A surface rich in carboxylates, with only small nonpolar patches between them, requires a binder to pack closely without stranding those charges or crowding them with its own. The site on this target, a DUF1330 domain-containing protein from Gammaproteobacteria, was such a surface, largely helical and acidic. The binder was an antibody Fv.

Target sequence: MSLMIALIRVNSLVDFESYRAKVPATLEPYGGEIKFRAKNITTLVDENELGGFSQIALLRFPSQDDMNDWYASDAYQNLTKLRTSAGSFTMLGFNSC

Starting design: VH: QVQLVQSGAEVKKPGASVKVSCKAFGYTFTDHVIHWVRQAPGQGLEWVGWIIIFDGETNYAQKFQGRVTMTRDTSISTAYMELSRLRSDDTAVYYCARHGEENGRFWIWGQGTMVTVSS VL: DIQMTQSPSSVSASVGDRVTIACRASESISSRLNWYQQRPGKAPQLLIYAASELGSGVPSRFSGSGSGTDFTLTINSLQPEDFATYYCQQSKGGRYTFGGGTKLEIK

Predicted starting complex, target first:
């Protein structure tokens, strides 16, 4: 099982809402699932200097291969122009323990 | 209650086209993908393709590329599969299906649409 | 597309028997393999996902194993309701292929 966290600074709310509405369907063929989304972030400490984001999303995939296949898919990649206009994204994949 | 309801049985001649509909109930239609799967009488399951409802992007099995078109009408929560240049070996039950809430663990299937191609 | 070869195409067995069904992919699919049960006149139902994970509400007499190209479904202590057709299905790269099916018949 693999997880992906997106750290998001929103630049265009309209484009972000459009992007967010389209992503769930791109996940389905790859077994991806949105576990949660959050906003109104309180920073307790930021020693790695990842600041500047205002929202997060946590996704779950059955495997790292499924996550990589999703990210590389035409279904998702067709959204990357919209993603870039929506904001700045850091997307980090990792395995659960 | 999530449900997929398909159009009725069709009888077609070779060379014709058929368009099967799949109406969705009980969920936000645009949030999901619809798959089409067929099963010839006494035969196995065969994946035809999927459509992303939000923007209409499709992915078709190689065998059907060039003969199948999947579309949707979001105003009536309905997906469509059209198969052209029908031949007798296209005789099958055609299902629409959606991934369940527990991604990849359950598929939610329509009741199936029998398409018979005979001369 | 990735081809899935299922064997045997049919098997006869008695209630209480142990049955194994094999599925082979034409290239590695990691663990992206599901198993389905289909009773006559019914839509298929999920048994096993991710090669070895039991579907919700599925009896523990069903189990799956394998990774890469070779996969097995095992049914321990067959019950009368287990006489059906079984399909494997892969989903690598968001493209789907079913095996040809294995009909499990009462001996």

All structures and binding changes came from a model's predictions for each variant, not from measurement. Each mutant was made from and compared with the incumbent, the best design so far. Numbering is sequential along each chain; binder residues are marked VH or VL, and unmarked residues belong to the target.

## VH Val33Lys

VH Val33, in CDR-H1, lay against Ala25 and Pro29 and made a backbone hydrogen bond to Glu28. Lysine was predicted to be strongly deleterious. The model could not place the mutant reliably, probably because a long, charged side chain suited this small nonpolar patch poorly.

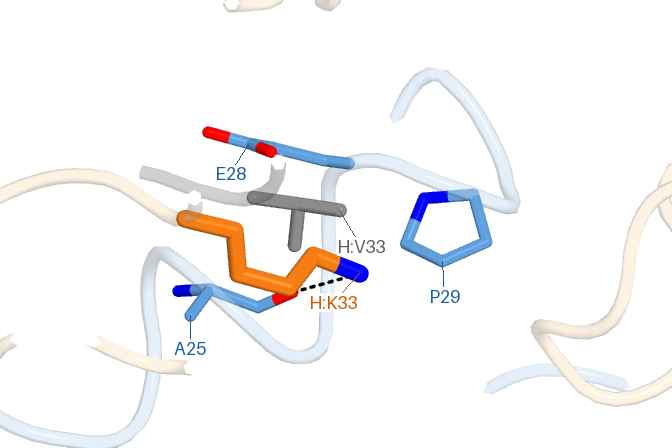
VH Val33Lys, with the old side chain in gray, the new one in orange, and target Ala25, Glu28 and Pro29 in blue. These views use one predicted model apiece and draw its polar contacts as dashes; only those that persist from model to model count as bonds in the text.

## VH Glu57Lys and VH Glu101Asp

VH Glu57, in CDR-H2, hydrogen-bonded to Asn78 and the Ala75 backbone, whereas VH Glu101, in CDR-H3, had no consistent contact. The double mutant ranked far lower. Its binding mode was uncertain, and neither substitution could be blamed alone.

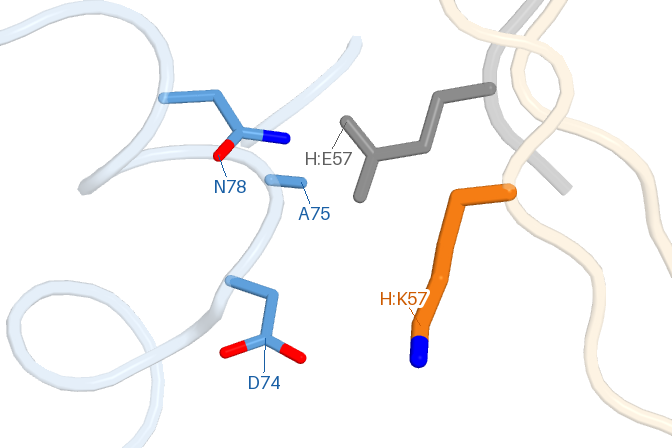
VH Glu57Lys beside Asp74, Ala75 and Asn78.

## VH Asp31Ser and VL Gly93Leu

VH Asp31, in CDR-H1, grazed Ala21, Pro24, Ala25 and Glu28, while the backbone of VL Gly93, in CDR-L3, hydrogen-bonded to Asp69. By the model, this mutant was much less likely to bind. No dependable complex emerged. Leucine may have crowded the loop, although its effect was not isolated.

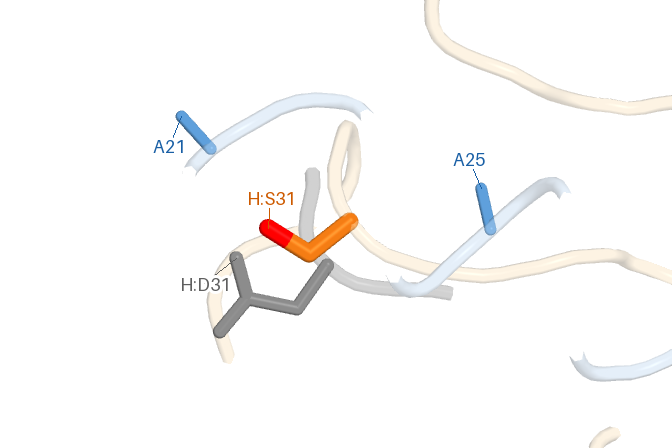
VH Asp31Ser near Ala21 and Ala25.

## VH Asp31Asn

The lightly contacting VH Asp31 was next changed alone to its uncharged amide. The mutant ranked lower. It lacked a reliable pose, and the original faint contacts did not explain the loss.

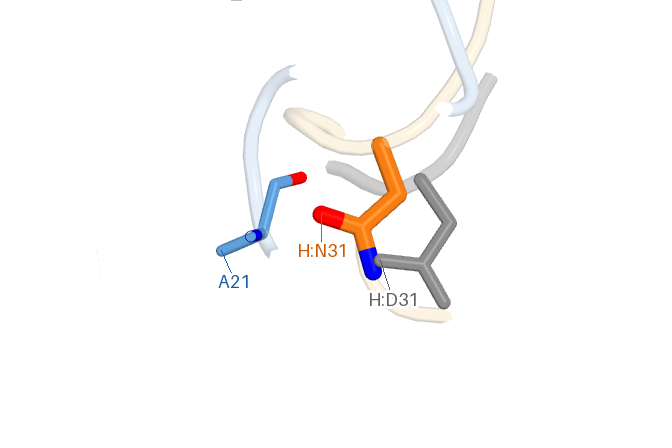
VH Asp31Asn next to Ala21.

## VL Gly94Gln

VL Gly94, in CDR-L3, only brushed Pro29 and Tyr30. Glutamine was predicted to be very harmful. The interface was left unresolved; the loop may have needed glycine's small size or backbone freedom.

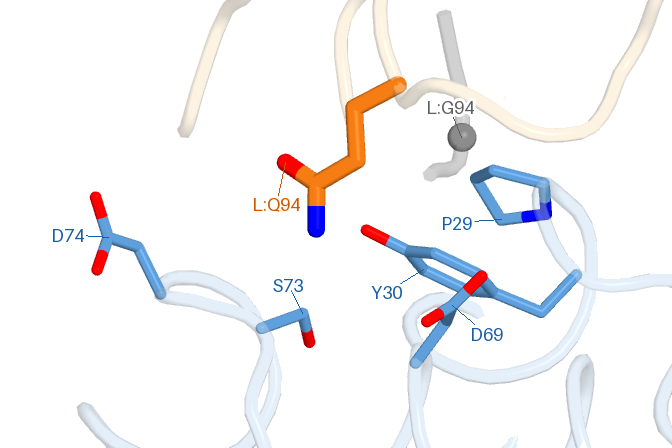
VL Gly94Gln laid onto the incumbent's pose, with Pro29, Tyr30, Asp69, Ser73 and Asp74.

## VL Gly93Asn

This substitution alone replaced VL Gly93, whose backbone bonded to Asp69. The mutant fell far below the incumbent and could not be docked with confidence. Because asparagine retains the same backbone groups, crowding or an altered loop shape seemed the likely cause.

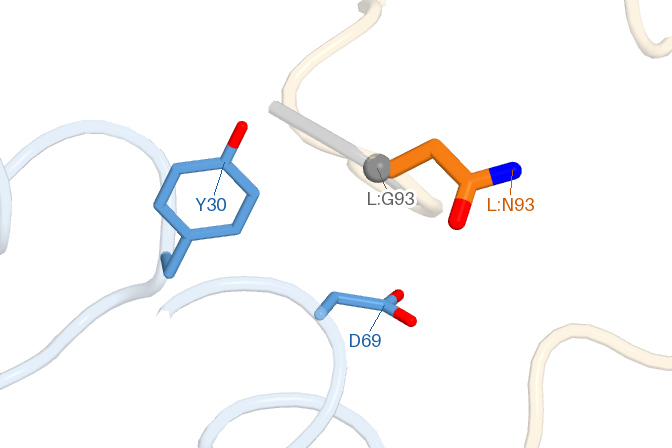
VL Gly93Asn with Tyr30 and Asp69.

## VH Glu57Ser and VL Gly93Tyr

Serine shortened VH Glu57, the partner of Ala75 and Asn78, while tyrosine added a ring at VL Gly93, beside Asp69. The pair was predicted to be strongly deleterious and gave no trustworthy pose. This matched the other replacements of VL Gly93, though serine may have contributed.

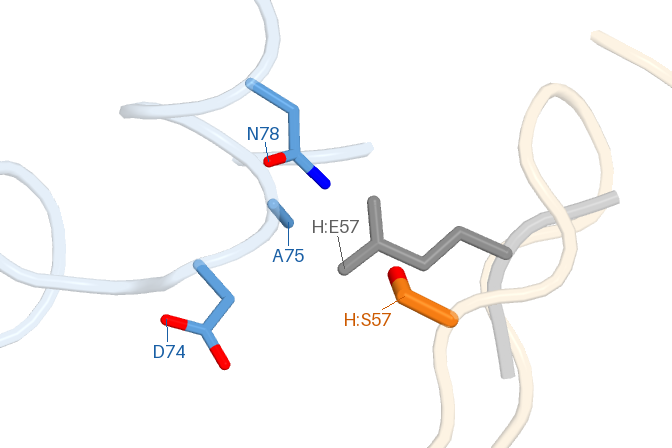
VH Glu57Ser near Asp74, Ala75 and Asn78.

## VL Tyr96Lys

VL Tyr96, in CDR-L3, rested on Pro29 and hydrogen-bonded to its backbone. Lysine made binding much less likely, by the model. New contacts could not be assigned, but a flexible cation was presumably a poor substitute for a ring against proline.

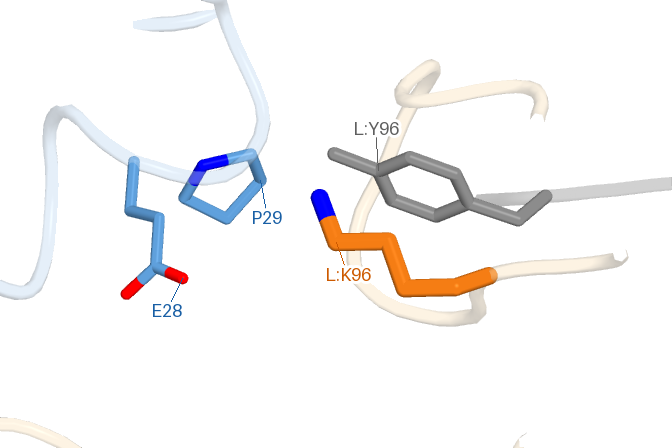
VL Tyr96Lys beside Glu28 and Pro29.

## VH Trp50Ile

VH Trp50, in CDR-H2, also pressed against Pro29. The isoleucine mutant ranked far lower. No well-defined complex was predicted, suggesting that a smaller hydrophobic group could not replace the broad indole face.

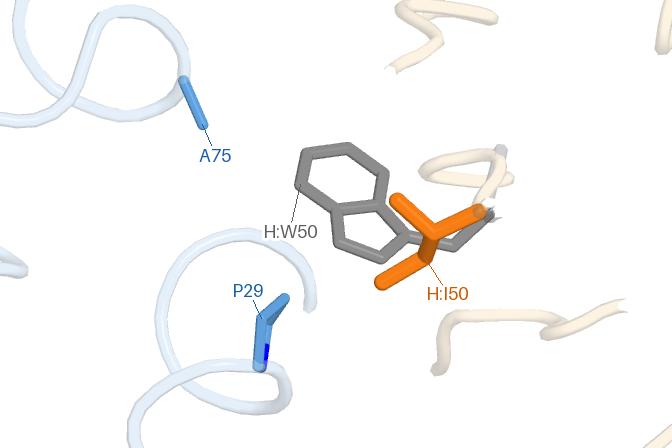
VH Trp50Ile laid onto the incumbent's pose, with Pro29 and Ala75.

## VL Tyr96Phe

This substitution removed only the hydroxyl of VL Tyr96, which both contacted Pro29 and bonded to its backbone. It was predicted to be neutral, and the incumbent stayed. Phenylalanine lost the hydrogen bond but kept the packing. Together with the lysine result, this implied that the ring mattered more than the hydroxyl.

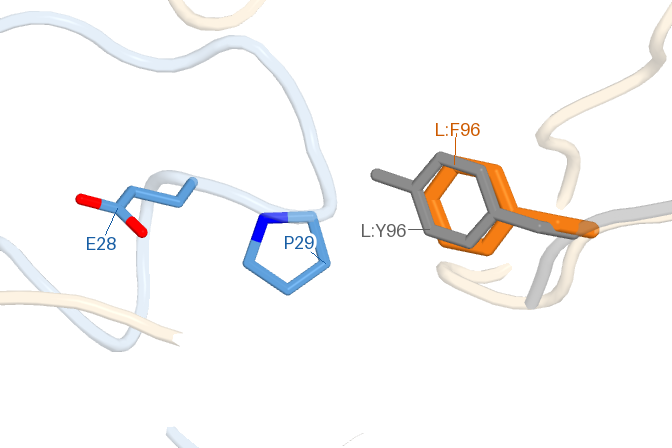
VL Tyr96Phe with Glu28 and Pro29.

## VL Arg32Asn

VL Arg32, in CDR-L1, lay against Asp66 and formed salt bridges with it and Asp69. The model rated asparagine as very harmful and found no reliable placement. A short, neutral amide probably lacked both the reach and the charge for this acidic patch.

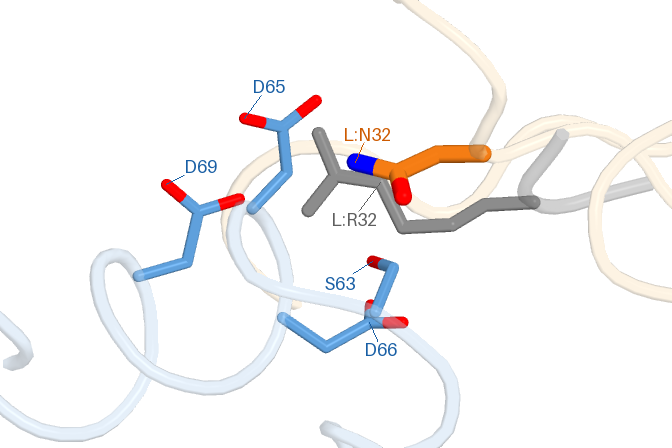
VL Arg32Asn near Ser63, Asp65, Asp66 and Asp69.

## VH His99Val and VH Arg105Gly

In CDR-H3, VH His99 packed against Glu28, while VH Arg105 had no lasting target contact. The pair was predicted to be beneficial and became the incumbent. VH Val99 only grazed Glu28, and VH Gly105 made no consistent contact. Elsewhere, VH Val33 gained packing against Glu28, and VL Gly93 lost its bond to Asp69. The loop may have settled more favorably, but neither substitution could be credited alone.

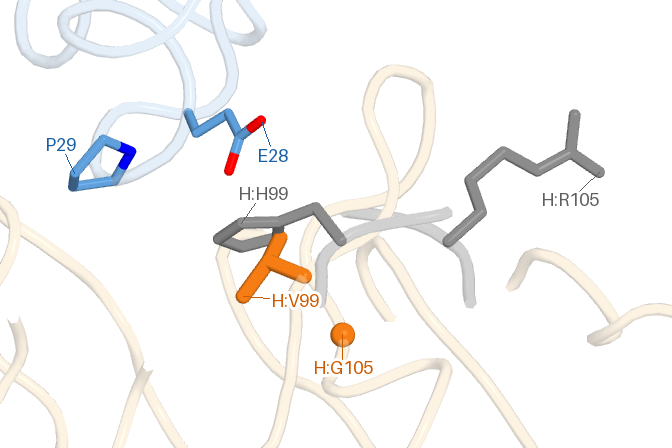
VH His99Val and VH Arg105Gly, with Glu28 and Pro29.

## VL Ser31Asn

VL Ser31, in CDR-L1, had no regular partner on the target. With asparagine there, the design ranked lower. The new side chain brushed Pro62, and VH Glu57 gained packing against Ala75, but neither change explained the decline.

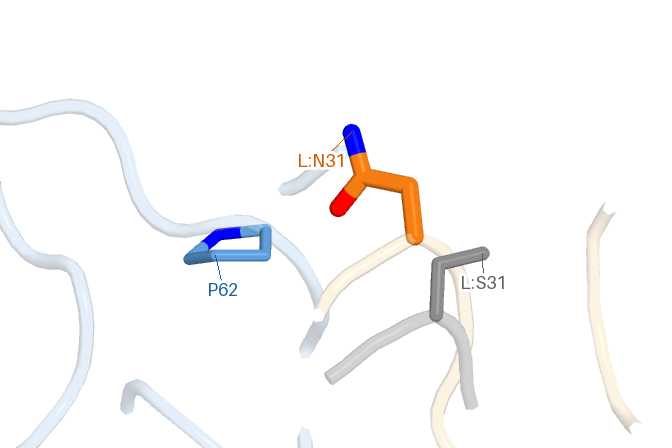
VL Ser31Asn next to Pro62.

## VH Glu57Val

In the incumbent, VH Glu57 hydrogen-bonded to Asn78 but sat close to the like charge of Asp74. The valine mutant ranked far higher and was carried forward. Valine touched Ala75 and Asn78 only lightly, so relief of repulsion probably outweighed the lost bond. Lysine and serine had also removed this acid, but alongside second substitutions that could have masked any benefit.

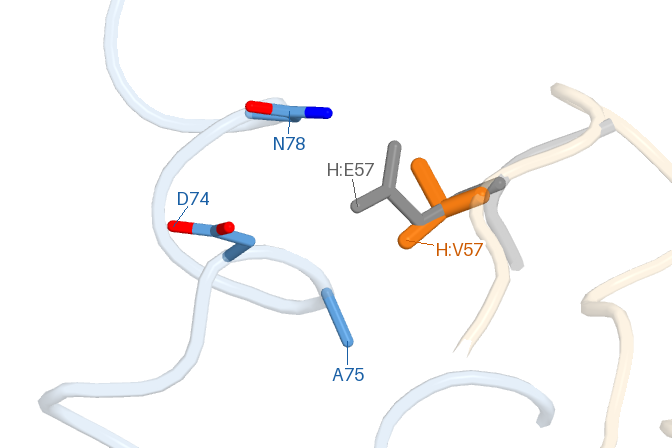
VH Glu57Val beside Asp74, Ala75 and Asn78.

## VH Asp31Ile and VH Phe54Asp

VH Asp31 skimmed Ala21, Ala25 and Glu28, while VH Phe54, in CDR-H2, covered Lys22, Ala25, Thr26 and Leu79. The combination was predicted to be deleterious. VH Asp54 formed a salt bridge with Lys22, and VH Ile31 grazed Ala25 and Glu28. VH Ile52 gained packing with Ala25 and VH Asn103 with Gly31, while VH Val99 lost the packing it had by then made with Glu28. An exposed ion pair may not have repaid the lost aromatic contact, though replacing VH Asp31 had also been unfavorable earlier.

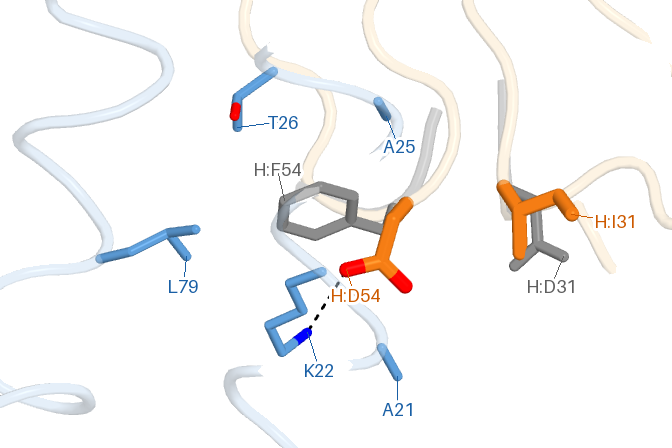
VH Phe54Asp and VH Asp31Ile, with Ala21, Lys22, Ala25, Thr26 and Leu79.

## VH Ile53Pro

VH Ile53 made no persistent target contact but lay between CDR-H2 residues that did. Proline was predicted to be helpful and was retained. It made no persistent contact either; VH Val57 gained packing against Asn78, and VL Arg32 lost packing against Pro62. The effect was presumably indirect, perhaps through a stiffer loop.

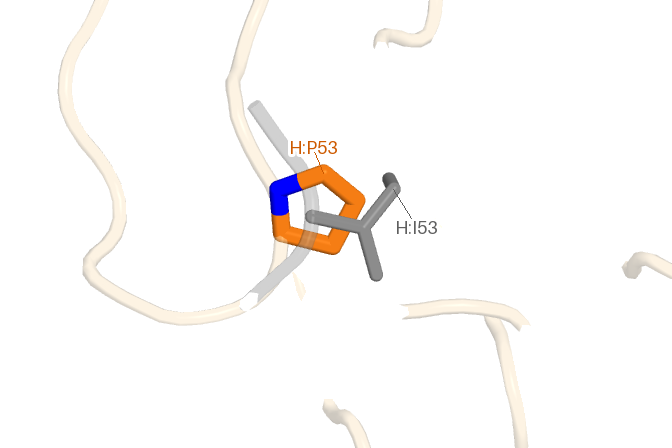
VH Ile53Pro, with no target residue close enough to be drawn.

## VH Val57Ala

VH Val57 now sat against Asp74 and Asn78. Trimming it to alanine left the design less likely to bind, by the model. Alanine scarcely reached Asn78, suggesting that valine supplied useful bulk as well as neutrality.

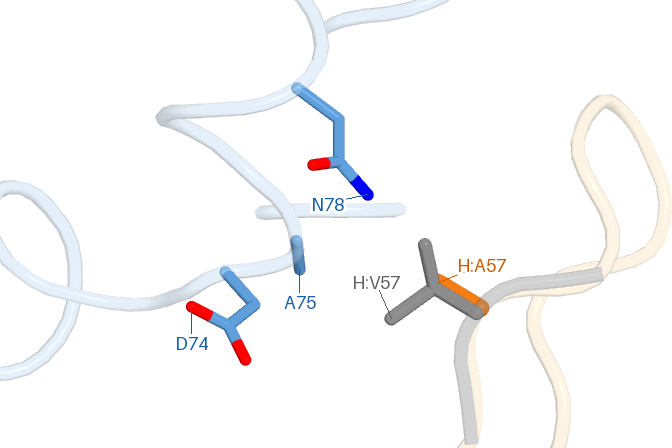
VH Val57Ala near Asp74, Ala75 and Asn78.

## VH Val33Gly

VH Val33 still contacted Pro29 and bonded through its backbone to Glu28. The glycine mutant ranked far lower, with no dependable pose. Lost packing and a looser backbone were plausible causes; given the lysine result, the position appeared to need a compact nonpolar side chain.

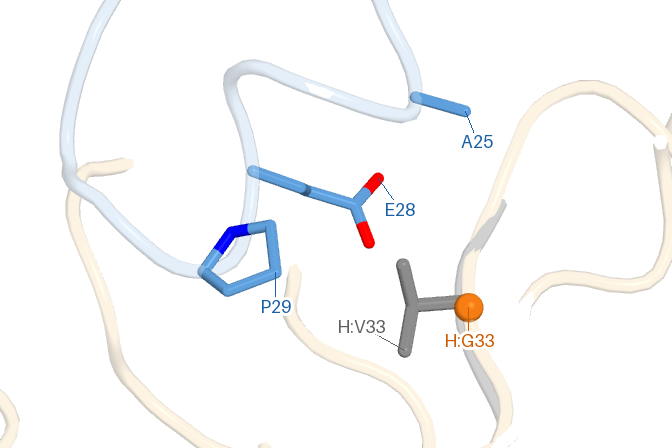
VH Val33Gly laid onto the incumbent's pose, with Ala25, Glu28 and Pro29.

## Overall design and site preferences

The best design carried Ile53Pro, Glu57Val, His99Val and Arg105Gly, all in VH. It ranked far higher than the start, and its interface was predicted with confidence.

Final design: VH: QVQLVQSGAEVKKPGASVKVSCKAFGYTFTDHVIHWVRQAPGQGLEWVGWIIPFDGVTNYAQKFQGRVTMTRDTSISTAYMELSRLRSDDTAVYYCARVGEENGGFWIWGQGTMVTVSS VL: DIQMTQSPSSVSASVGDRVTIACRASESISSRLNWYQQRPGKAPQLLIYAASELGSGVPSRFSGSGSGTDFTLTINSLQPEDFATYYCQQSKGGRYTFGGGTKLEIK

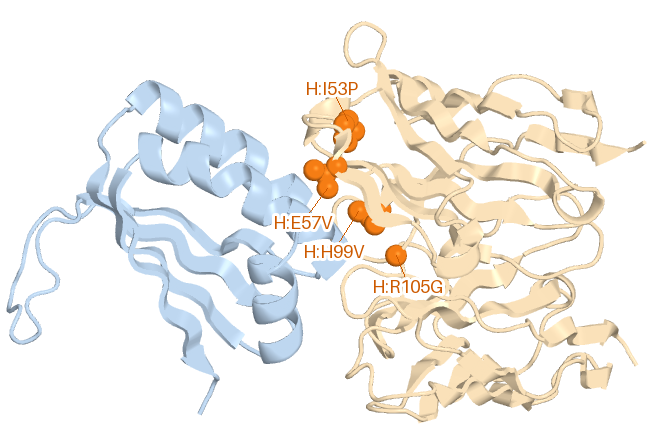
The final complex, with the target in pale blue, the binder in pale orange, and side chains that differ from the start as orange spheres.

The predictions favored nonpolar packing around Pro29, from a compact VH Val33 and a broad VH Trp50. An aromatic ring at VL position 96 was also preferred to lysine, although it was not among the final contacts. Neighboring Glu28 took hydrogen bonds from VH His32 and the VH Val33 backbone, with VH Val99 packed alongside. CDR-H2 extended the nonpolar surface through VH Ile52 on Ala75, VH Phe54 on Lys22, Ala25 and Leu79, and VH Val57 on Asp74 and Asn78.

Positive charge suited the acidic patch facing VL. There, VL Lys92 paired with Asp65, and VL Arg32 paired with Asp66 while contacting Tyr30 and the Pro29 backbone. The predictions disfavored an acid near Asp74, lysine against Pro29, smaller side chains at VH positions 33 and 50, loss of VL Arg32 or VH Asp31, and the larger residues tried in place of VL Gly93 and VL Gly94.